# Designing a minibinder against an MmcQ/YjbR family protein

A loop tryptophan was the most distinctive residue of this site on the MmcQ/YjbR family DNA-binding protein from Leuconostoc falkenbergense. Its indole ring lay near a largely hydrophobic strand surface bordered by polar loops.

Target sequence: MTNNLHKDRIKHFTTFGQKLPHAKVYYREDWQIIYFDLAGKMFGLMSPTLSDEAIITLKGDPDSNRELRDMYPDISAGYHVNKRHWISIKLNTEQLSDQEIDAMIKQSYLLVFNNLPAPLRREFTENNW

Starting binder, 63 residues: MEDYEKMTKEEKMGEMMKHLLLLPGAVSKAEVDKMTPEQGTEKMKEYLASKGLDADKALAHFQ

This is the structural model for those sequences.
């Protein structure tokens, strides 16, 4: 029996990310992944198709990331360039709700936003706060 | 990866390549965990070539 409880998660999180102000979320053919972009900076990466190993990788505060990894077996350190600032979440997880993962996507977006040059941050703030 | 800031540009790229291999399922987690950064870059080039993609063009982002 095909279980489709989480079948739409890739579409759901893509759509959620696309609604964040000035974010671009799209399938990157050259890398074969779904890429979450804010002003030329990565705030997430996601498996392009659902599987038992499909993940979404998001930026987070290092202390919070450590707590999440300790609390949730389905969360691991990201295998990208800086493992302290990135975590990976299994997309078929039943340990976190869609809404909890949405919040983590937004937090990743905000961390990248807060590191943008100040003129750009002010411009974006006027449009979405 | 406590020494991230001490990694060379090539080492950082290789760790990213290992992650890019995991996302589409091109390699398993167990395989990736055994790879050096250089092995990750070489495996990603092989993977992209198997997909008919130009590895040098696809990886230009990291230059």
């Amino acid at each position: 029996m095909t279980n489709n409880l989480h079948k739409d998660r890739i579409k759901h999180f893509t759509t959620f990310g696309q609604k964040l102000p000035h974010a671009k979320v799209y399938y990157r053919e050259d890398w074969q992944i779904i890429y979450f972009d804010l002003a030329g900076k990565m705030f997430g990466l996601m498996s392009p198709t659902l599987s038992d190993e499909a993940i979404i990788t998001l930026k987070g505060d290092p202390d919070s990331n450590r707590e999440l990894r300790d609390m949730y077996p389905d969360i691991s350190a990201g295998y990208h360039v800086n493992k302290r600032h990135w975590i990976s979440i299994k997309l078929n997880t039943e340990q976190l709700s869609d809404q909890e993962i949405d919040a983590m996507i937004k937090q990743s977006y905000l961390l990248v936003f807060n590191n943008l040059p100040a003129p750009l941050r002010r411009e974006f703030t006027e449009n979405n706060w | 990866m406590e020494d991230y800031e001490k990694m060379t540009k090539e080492e950082k790229m290789g760790e990213m390549m290992k992650h890019l291999l995991l996302l589409p399922g091109a390699v398993s987690k167990a395989e990736v965990d055994k790879m050096t950064p250089e092995q990750g870059t070489e495996k990603m080039k092989e993977y992209l070539a198997s997909k008919g993609l130009d590895a040098d063009k696809a990886l230009a982002h990291f230059q």

All structures and outcomes here came from computation, and none was measured in an experiment. Each step mutated the parent sequence, meaning the best binder so far.

## Helix 1 and the flanking contacts

Step 1, H19A with L23F, was predicted to bind worse than the start. Binder His19 had hydrogen-bonded to target Thr57 and the Tyr79 backbone, while binder Leu23 had nestled among target Ile33, Leu45, Met46, Ser47 and Ile55. The variant could not be placed reliably, so lost hydrogen bonds and crowding by phenylalanine were only possible causes.

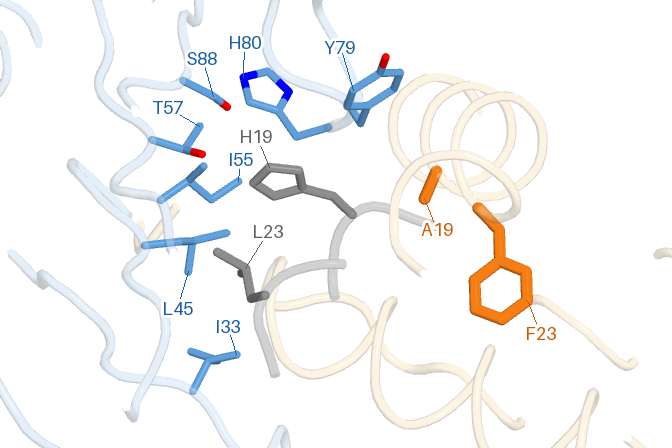
H19A and L23F overlaid on the parent pose, with old side chains gray, new ones orange, and target Ile33, Leu45, Ile55, Thr57 and Tyr79 blue. The close-ups each come from a single predicted structure, whose polar contacts are dashed; the text goes by what most predictions agree on, which may be fewer bonds.

In step 2, D33Y and M44I scored below the parent sequence. Binder Asp33 had made no consistent contact, and Met44 had only grazed the target's loop tryptophan, Trp31. The variant had no dependable binding geometry, and these sparse contacts did not explain why.

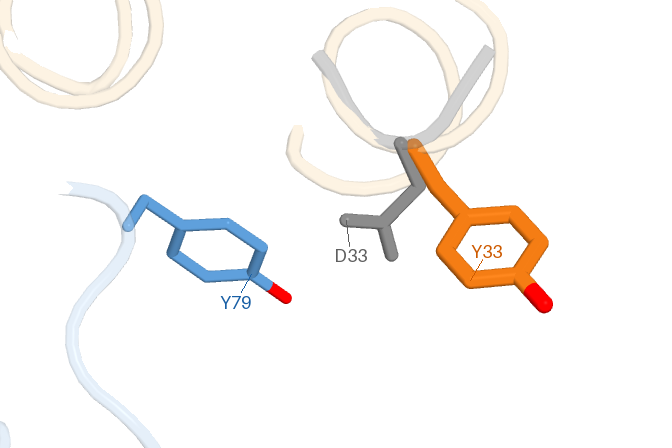
D33Y overlaid on the parent pose, with target Tyr79.

Step 3 paired L20W with D33E, and computed binding went down. Binder Leu20 had rested against target Trp31. A second indole may have been too bulky there, although the variant's placement was too uncertain to show a clash.

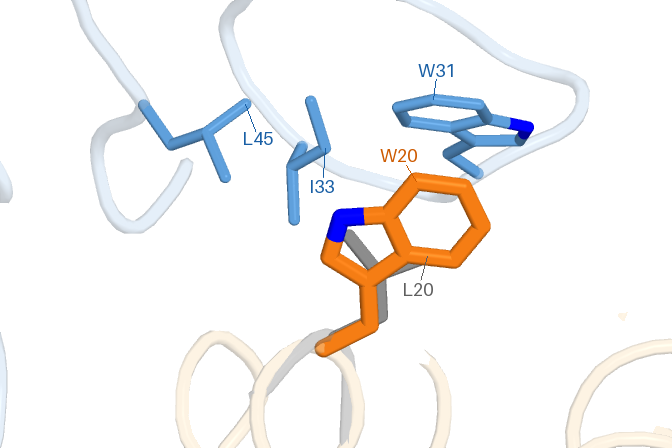
L20W overlaid on the parent pose, with target Trp31, Ile33 and Leu45.

E15I and L53I, in step 4, were expected to hurt. Binder Glu15 had lain against target His80, and binder Leu53 against target Gln32. Isoleucine removed a polar partner for the histidine and changed the branching beside the glutamine. Either could have mattered, but no trustworthy pose emerged.

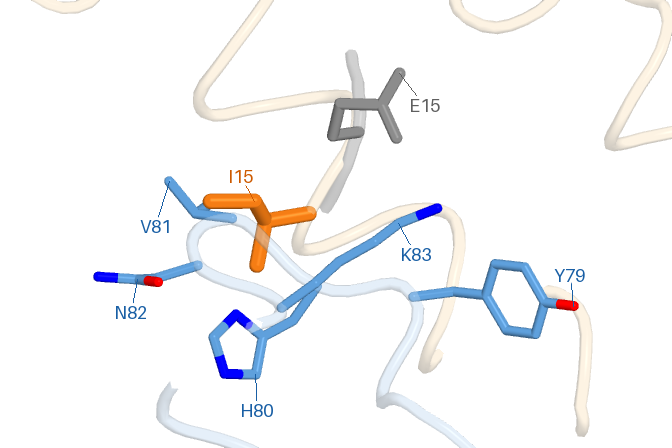
E15I overlaid on the parent pose, with the target loop from Tyr79 to Lys83.

Step 5, Y47Q with A58W, was predicted to destabilize the complex. Binder Tyr47 had touched target Gln32, while binder Ala58 had sat against target Asp30 and made a backbone hydrogen bond to Trp31. So close an approach may have left little room for tryptophan, though the new arrangement was unresolved.

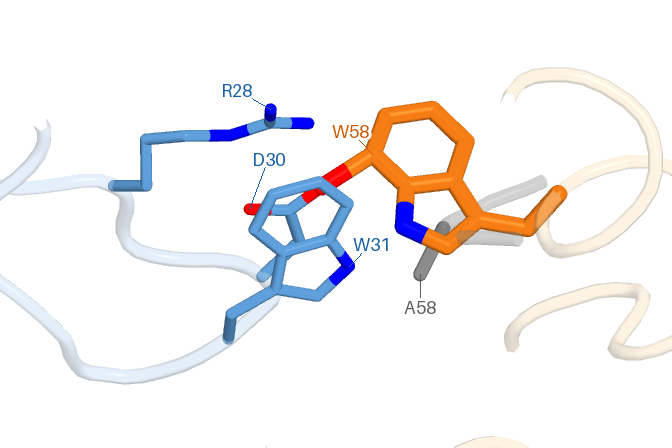
A58W with target Arg28, Asp30 and Trp31.

With L23I and H61P in step 6, computed binding fell. Binder Leu23 had occupied the strand surface, and His61 had contacted target Trp31. Isoleucine branches closer to the backbone than leucine, and proline can disrupt a helix, but without a reliable pose neither explanation could be checked. The start remained the parent sequence.

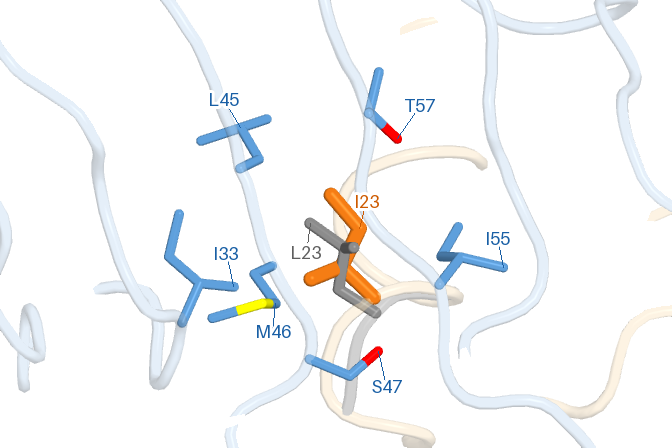
L23I with target Ile33, Leu45, Met46, Ser47 and Ile55.

## The hydrophobic patch and its rim

Step 7 introduced E2R and M16F and was predicted to bind better. Binder Met16 had covered target Met42 and Leu45; phenylalanine kept both and also reached Trp31 and Val81. Its broad ring plausibly bridged the strands and the flanking loops. Position 2 made no lasting contact before or after, making M16F the likelier cause, though it was not tested alone. Both mutations were carried forward.

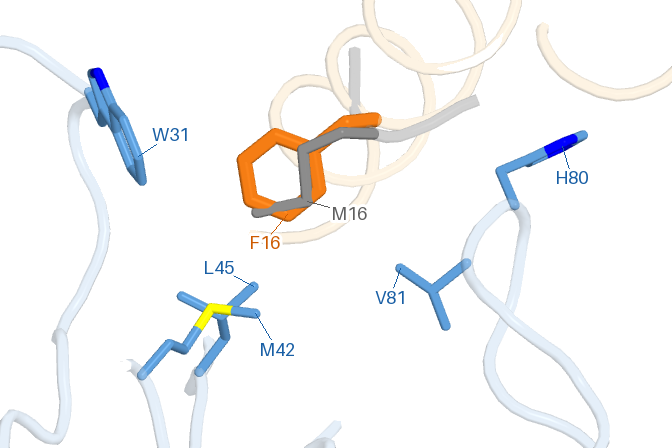
M16F with target Trp31, Met42, Leu45 and Val81.

In step 8, E15I and K29D scored far below the new parent sequence. There, binder Glu15 had hydrogen-bonded to target His80, and binder Lys29 had leaned on target Tyr79. Isoleucine's side chain cannot make that bond, and aspartate lacks lysine's long aliphatic stem. Both were possible reasons, as the variant found no convincing placement.

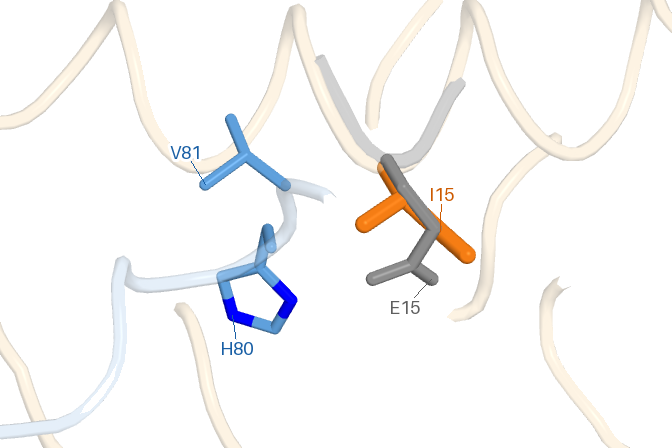
E15I overlaid on the parent pose, with target His80 and Val81.

Step 9, A58L with H61P, was expected to hurt severely. Binder Ala58 had met target Asp30 and Trp31, and binder His61 had also touched Trp31. No reliable pose remained. Added bulk or a proline may have disturbed the fit of helix 4 against this loop.

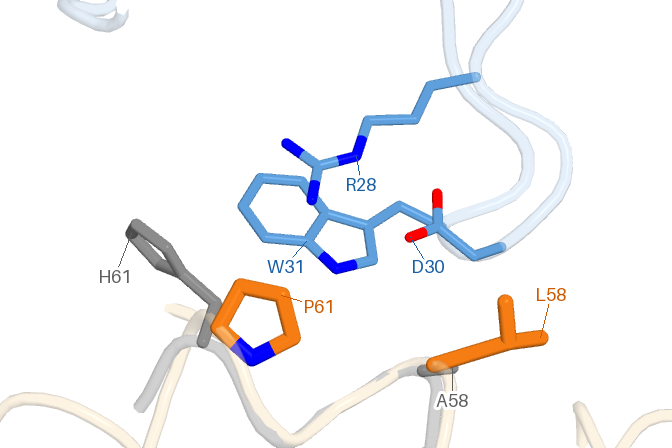
A58L and H61P overlaid on the parent pose, with target Arg28, Asp30 and Trp31.

M13Q and P24A came in step 10, and computed binding rose sharply. Binder Pro24 had touched target Pro48, whereas alanine met target Gln32; position 13 had no stable contact in either form. Binder Lys29 gained a backbone hydrogen bond to target Glu53, while binder Leu23 and Leu53 stopped packing against target Ser47 and Gln32, respectively. Removing proline may have let helix 1 settle differently, but M13Q could also have contributed. Both entered the parent sequence.

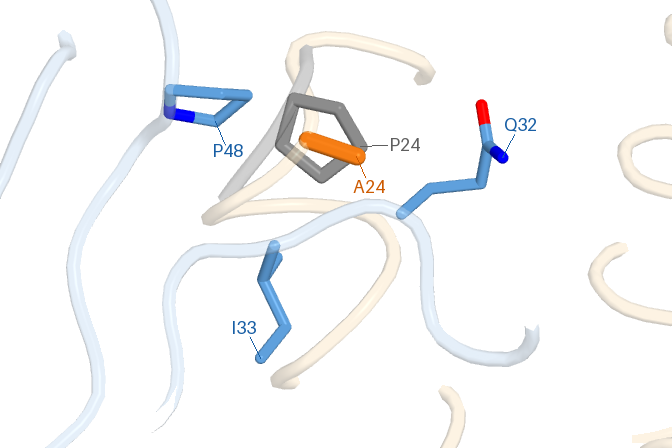
P24A with target Gln32, Ile33 and Pro48.

Step 11, D33N with A58G, left computed binding about the same. Binder Asp33 had brushed target Tyr79, and asparagine made no regular contact. Binder Ala58 had by now only skimmed target Asp30 and Trp31, while glycine made a backbone hydrogen bond to Trp31. A small residue seemed to be tolerated there, but neither mutation was kept.

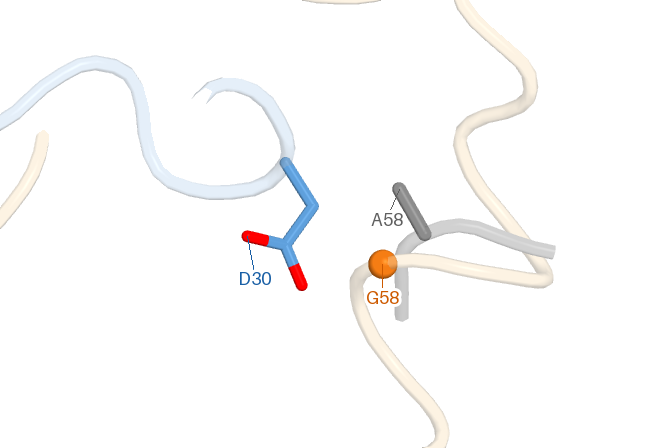
A58G with target Asp30.

K18F and L20V, in step 12, were predicted to bind much worse. Unlike Lys18, binder Phe18 lay against target His80, as did binder Val32. Binder Val20 kept leucine's contact with target Trp31 and added Ile33. However, binder His19 lost its packing against target Tyr79, Leu23 left target Ile33, and Lys29 lost its bond to target Glu53. The new contacts may have displaced more useful ones.

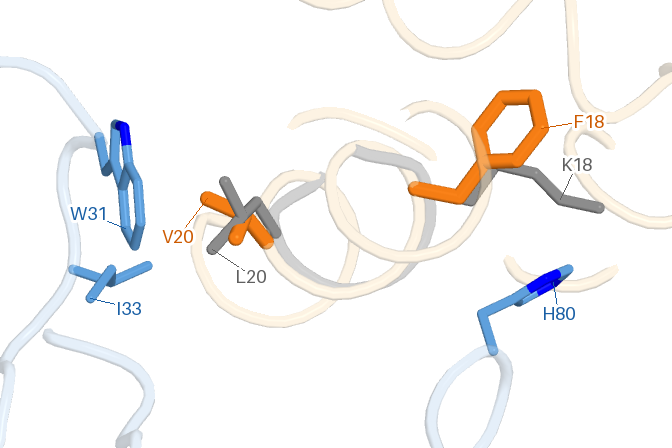
K18F and L20V with target Trp31, Ile33 and His80.

Step 13 combined F16M with K18W and scored below the parent sequence. The restored binder methionine kept target Trp31 and Met42 but lost Leu45, while position 18 engaged nothing steadily as lysine or tryptophan. Binder Lys29 also lost its bond to target Glu53, and binder Met44 its packing against target Trp31. This agreed with a preference for phenylalanine at 16 without isolating it.

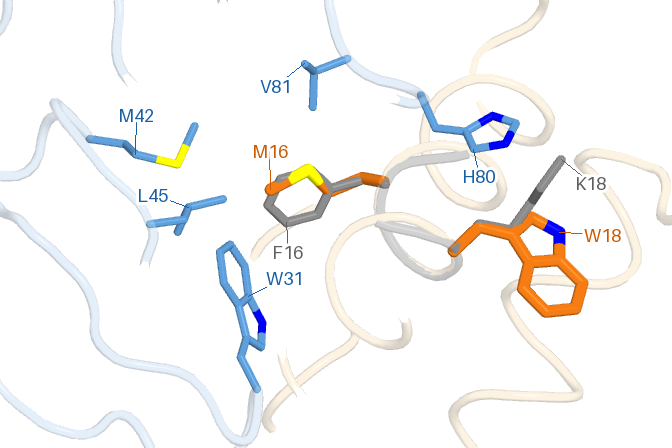
F16M and K18W with target Trp31, Met42, Leu45 and His80.

H19I and L48F, in step 14, were predicted to destabilize the complex greatly. Binder Ile19 still touched target Tyr79 but lost histidine's hydrogen bond and packing with Thr57, a hydroxyl-bearing residue that probably favored a polar partner. Binder Phe48 pressed on target Asp30, which leucine had only grazed. Elsewhere, binder Leu53 swapped target Glu29 for Gln32, and binder Ala24 and Met44 lost their packing, so the cost could have been shared.

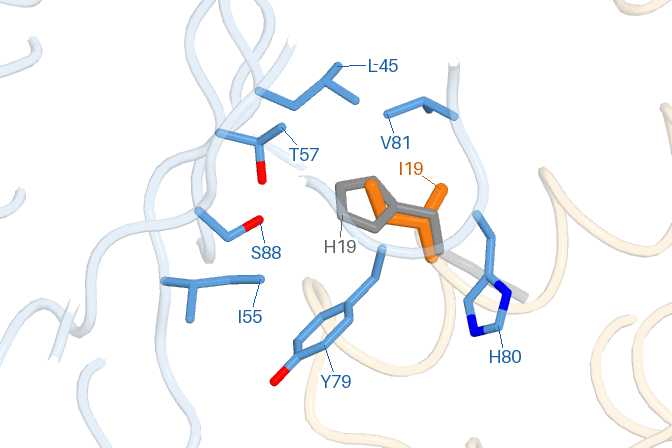
H19I with target Leu45, Ile55, Thr57, Tyr79 and His80.

## Around Trp31 and Gln32

Step 15, L20V with L48A, was expected to hurt. Binder Val20 still met target Trp31, while Ala48 gave up leucine's faint contacts with target Asp30 and Gln32. Binder Met17 and Leu53 picked up target Trp31 and Gln32, respectively, but binder Leu23 lost target Ile33. That loss appeared in both L20V variants, suggesting that Leu20 helped seat its neighbor.

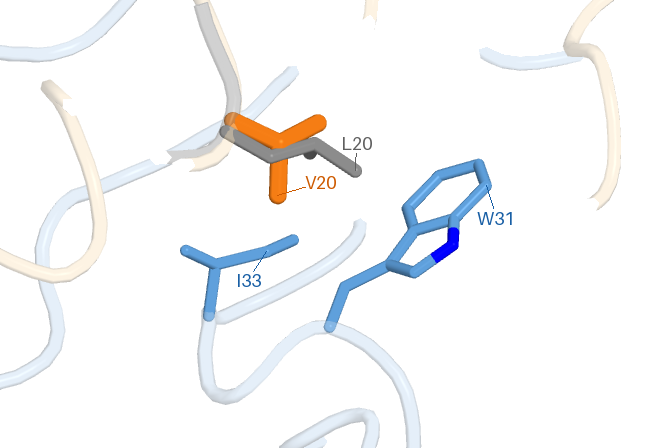
L20V with target Trp31 and Ile33.

In step 16, T36S and H61Y were predicted to stabilize the complex. Binder His61 had no persistent contact in this parent sequence, whereas tyrosine reached target Trp31, plausibly because of its larger aromatic side chain. Binder His19 also gained contact with target His80, and binder Lys51 with target Gln32. Position 36 stayed without a regular partner, although an indirect effect was possible. Both mutations were kept.

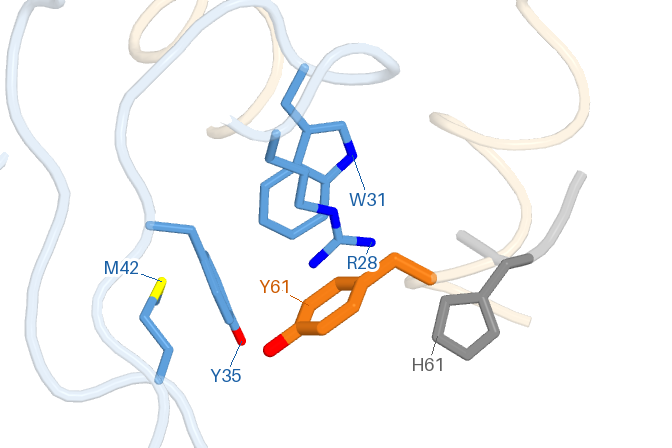
H61Y with target Arg28, Trp31, Tyr35 and Met42.

With F16W and K51E in step 17, computed binding dropped steeply. Binder Trp16 retained target Met42 and Leu45 but traded Trp31 and Val81 for His80, which binder His19 no longer touched. Binder Glu51 scarcely reached target Gln32, where lysine had packed. The indole may have been too large for phenylalanine's niche, and the charge reversal may have added to the cost.

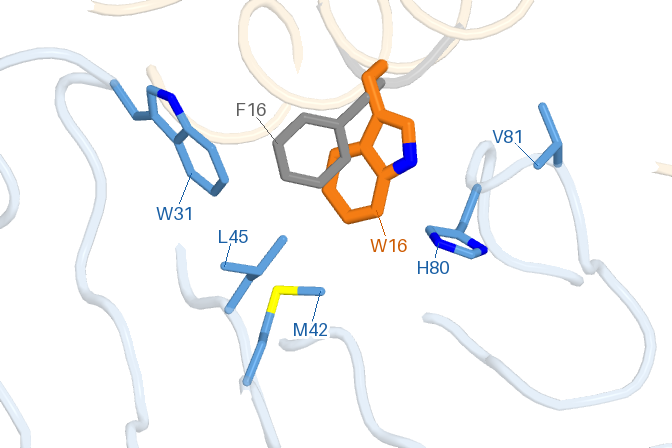
F16W with target Trp31, Met42, Leu45, His80 and Val81.

Step 18, E5D with K51M, scored below the parent sequence. Binder Glu5 had hydrogen-bonded to target Asn82, and aspartate, one methylene shorter, lost that contact. Binder Met51 lay against target Gln32 as lysine had. The missing bond was the more visible explanation, though lysine's charge might also have mattered.

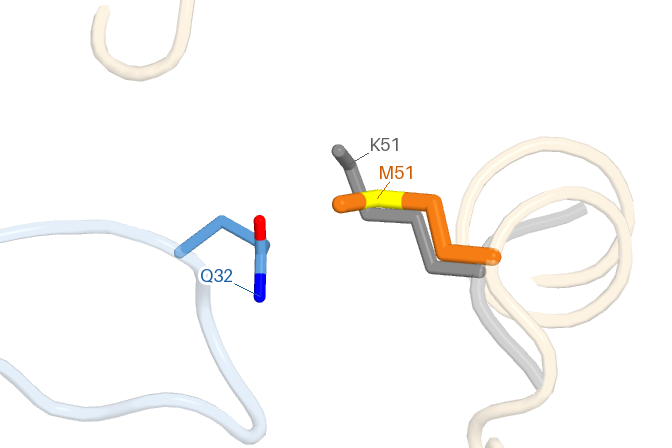
K51M with target Gln32.

## The whole interface

The best design was that of step 16, carrying E2R, M13Q, M16F, P24A, T36S and H61Y. It was predicted to bind far better than the start, and its interface was modelled with confidence.

Final binder: MRDYEKMTKEEKQGEFMKHLLLLAGAVSKAEVDKMSPEQGTEKMKEYLASKGLDADKALAYFQ

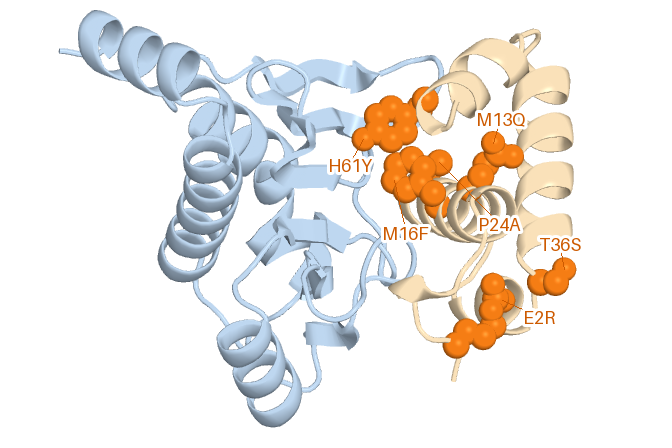
The final complex, with the target pale blue, the binder pale orange and side chains that differ from the start as orange spheres.

The predictions favored a binder anchored by helix 1: phenylalanine at 16 spanning target Trp31, Met42, Leu45 and Val81, leucine at 20 against Trp31, and leucine at 23 on the hydrophobic strands. Around these they favored polar partners, with binder His19 bonding to target Thr57, Glu15 beside target His80, and Glu5 long enough to reach target Asn82. They also favored alanine over proline at binder position 24, lysine at 51 beside target Gln32, a small residue at 58, and tyrosine at 61 against target Trp31.

Because mutations came in pairs, these preferences remained inferences. On that basis, the predictions favored avoiding tryptophan at binder positions 16 and 20, β-branched residues at 20 and 23, aromatics at 18 and 23, nonpolar replacements at 15 and 19, bulk at 58 and proline at 61.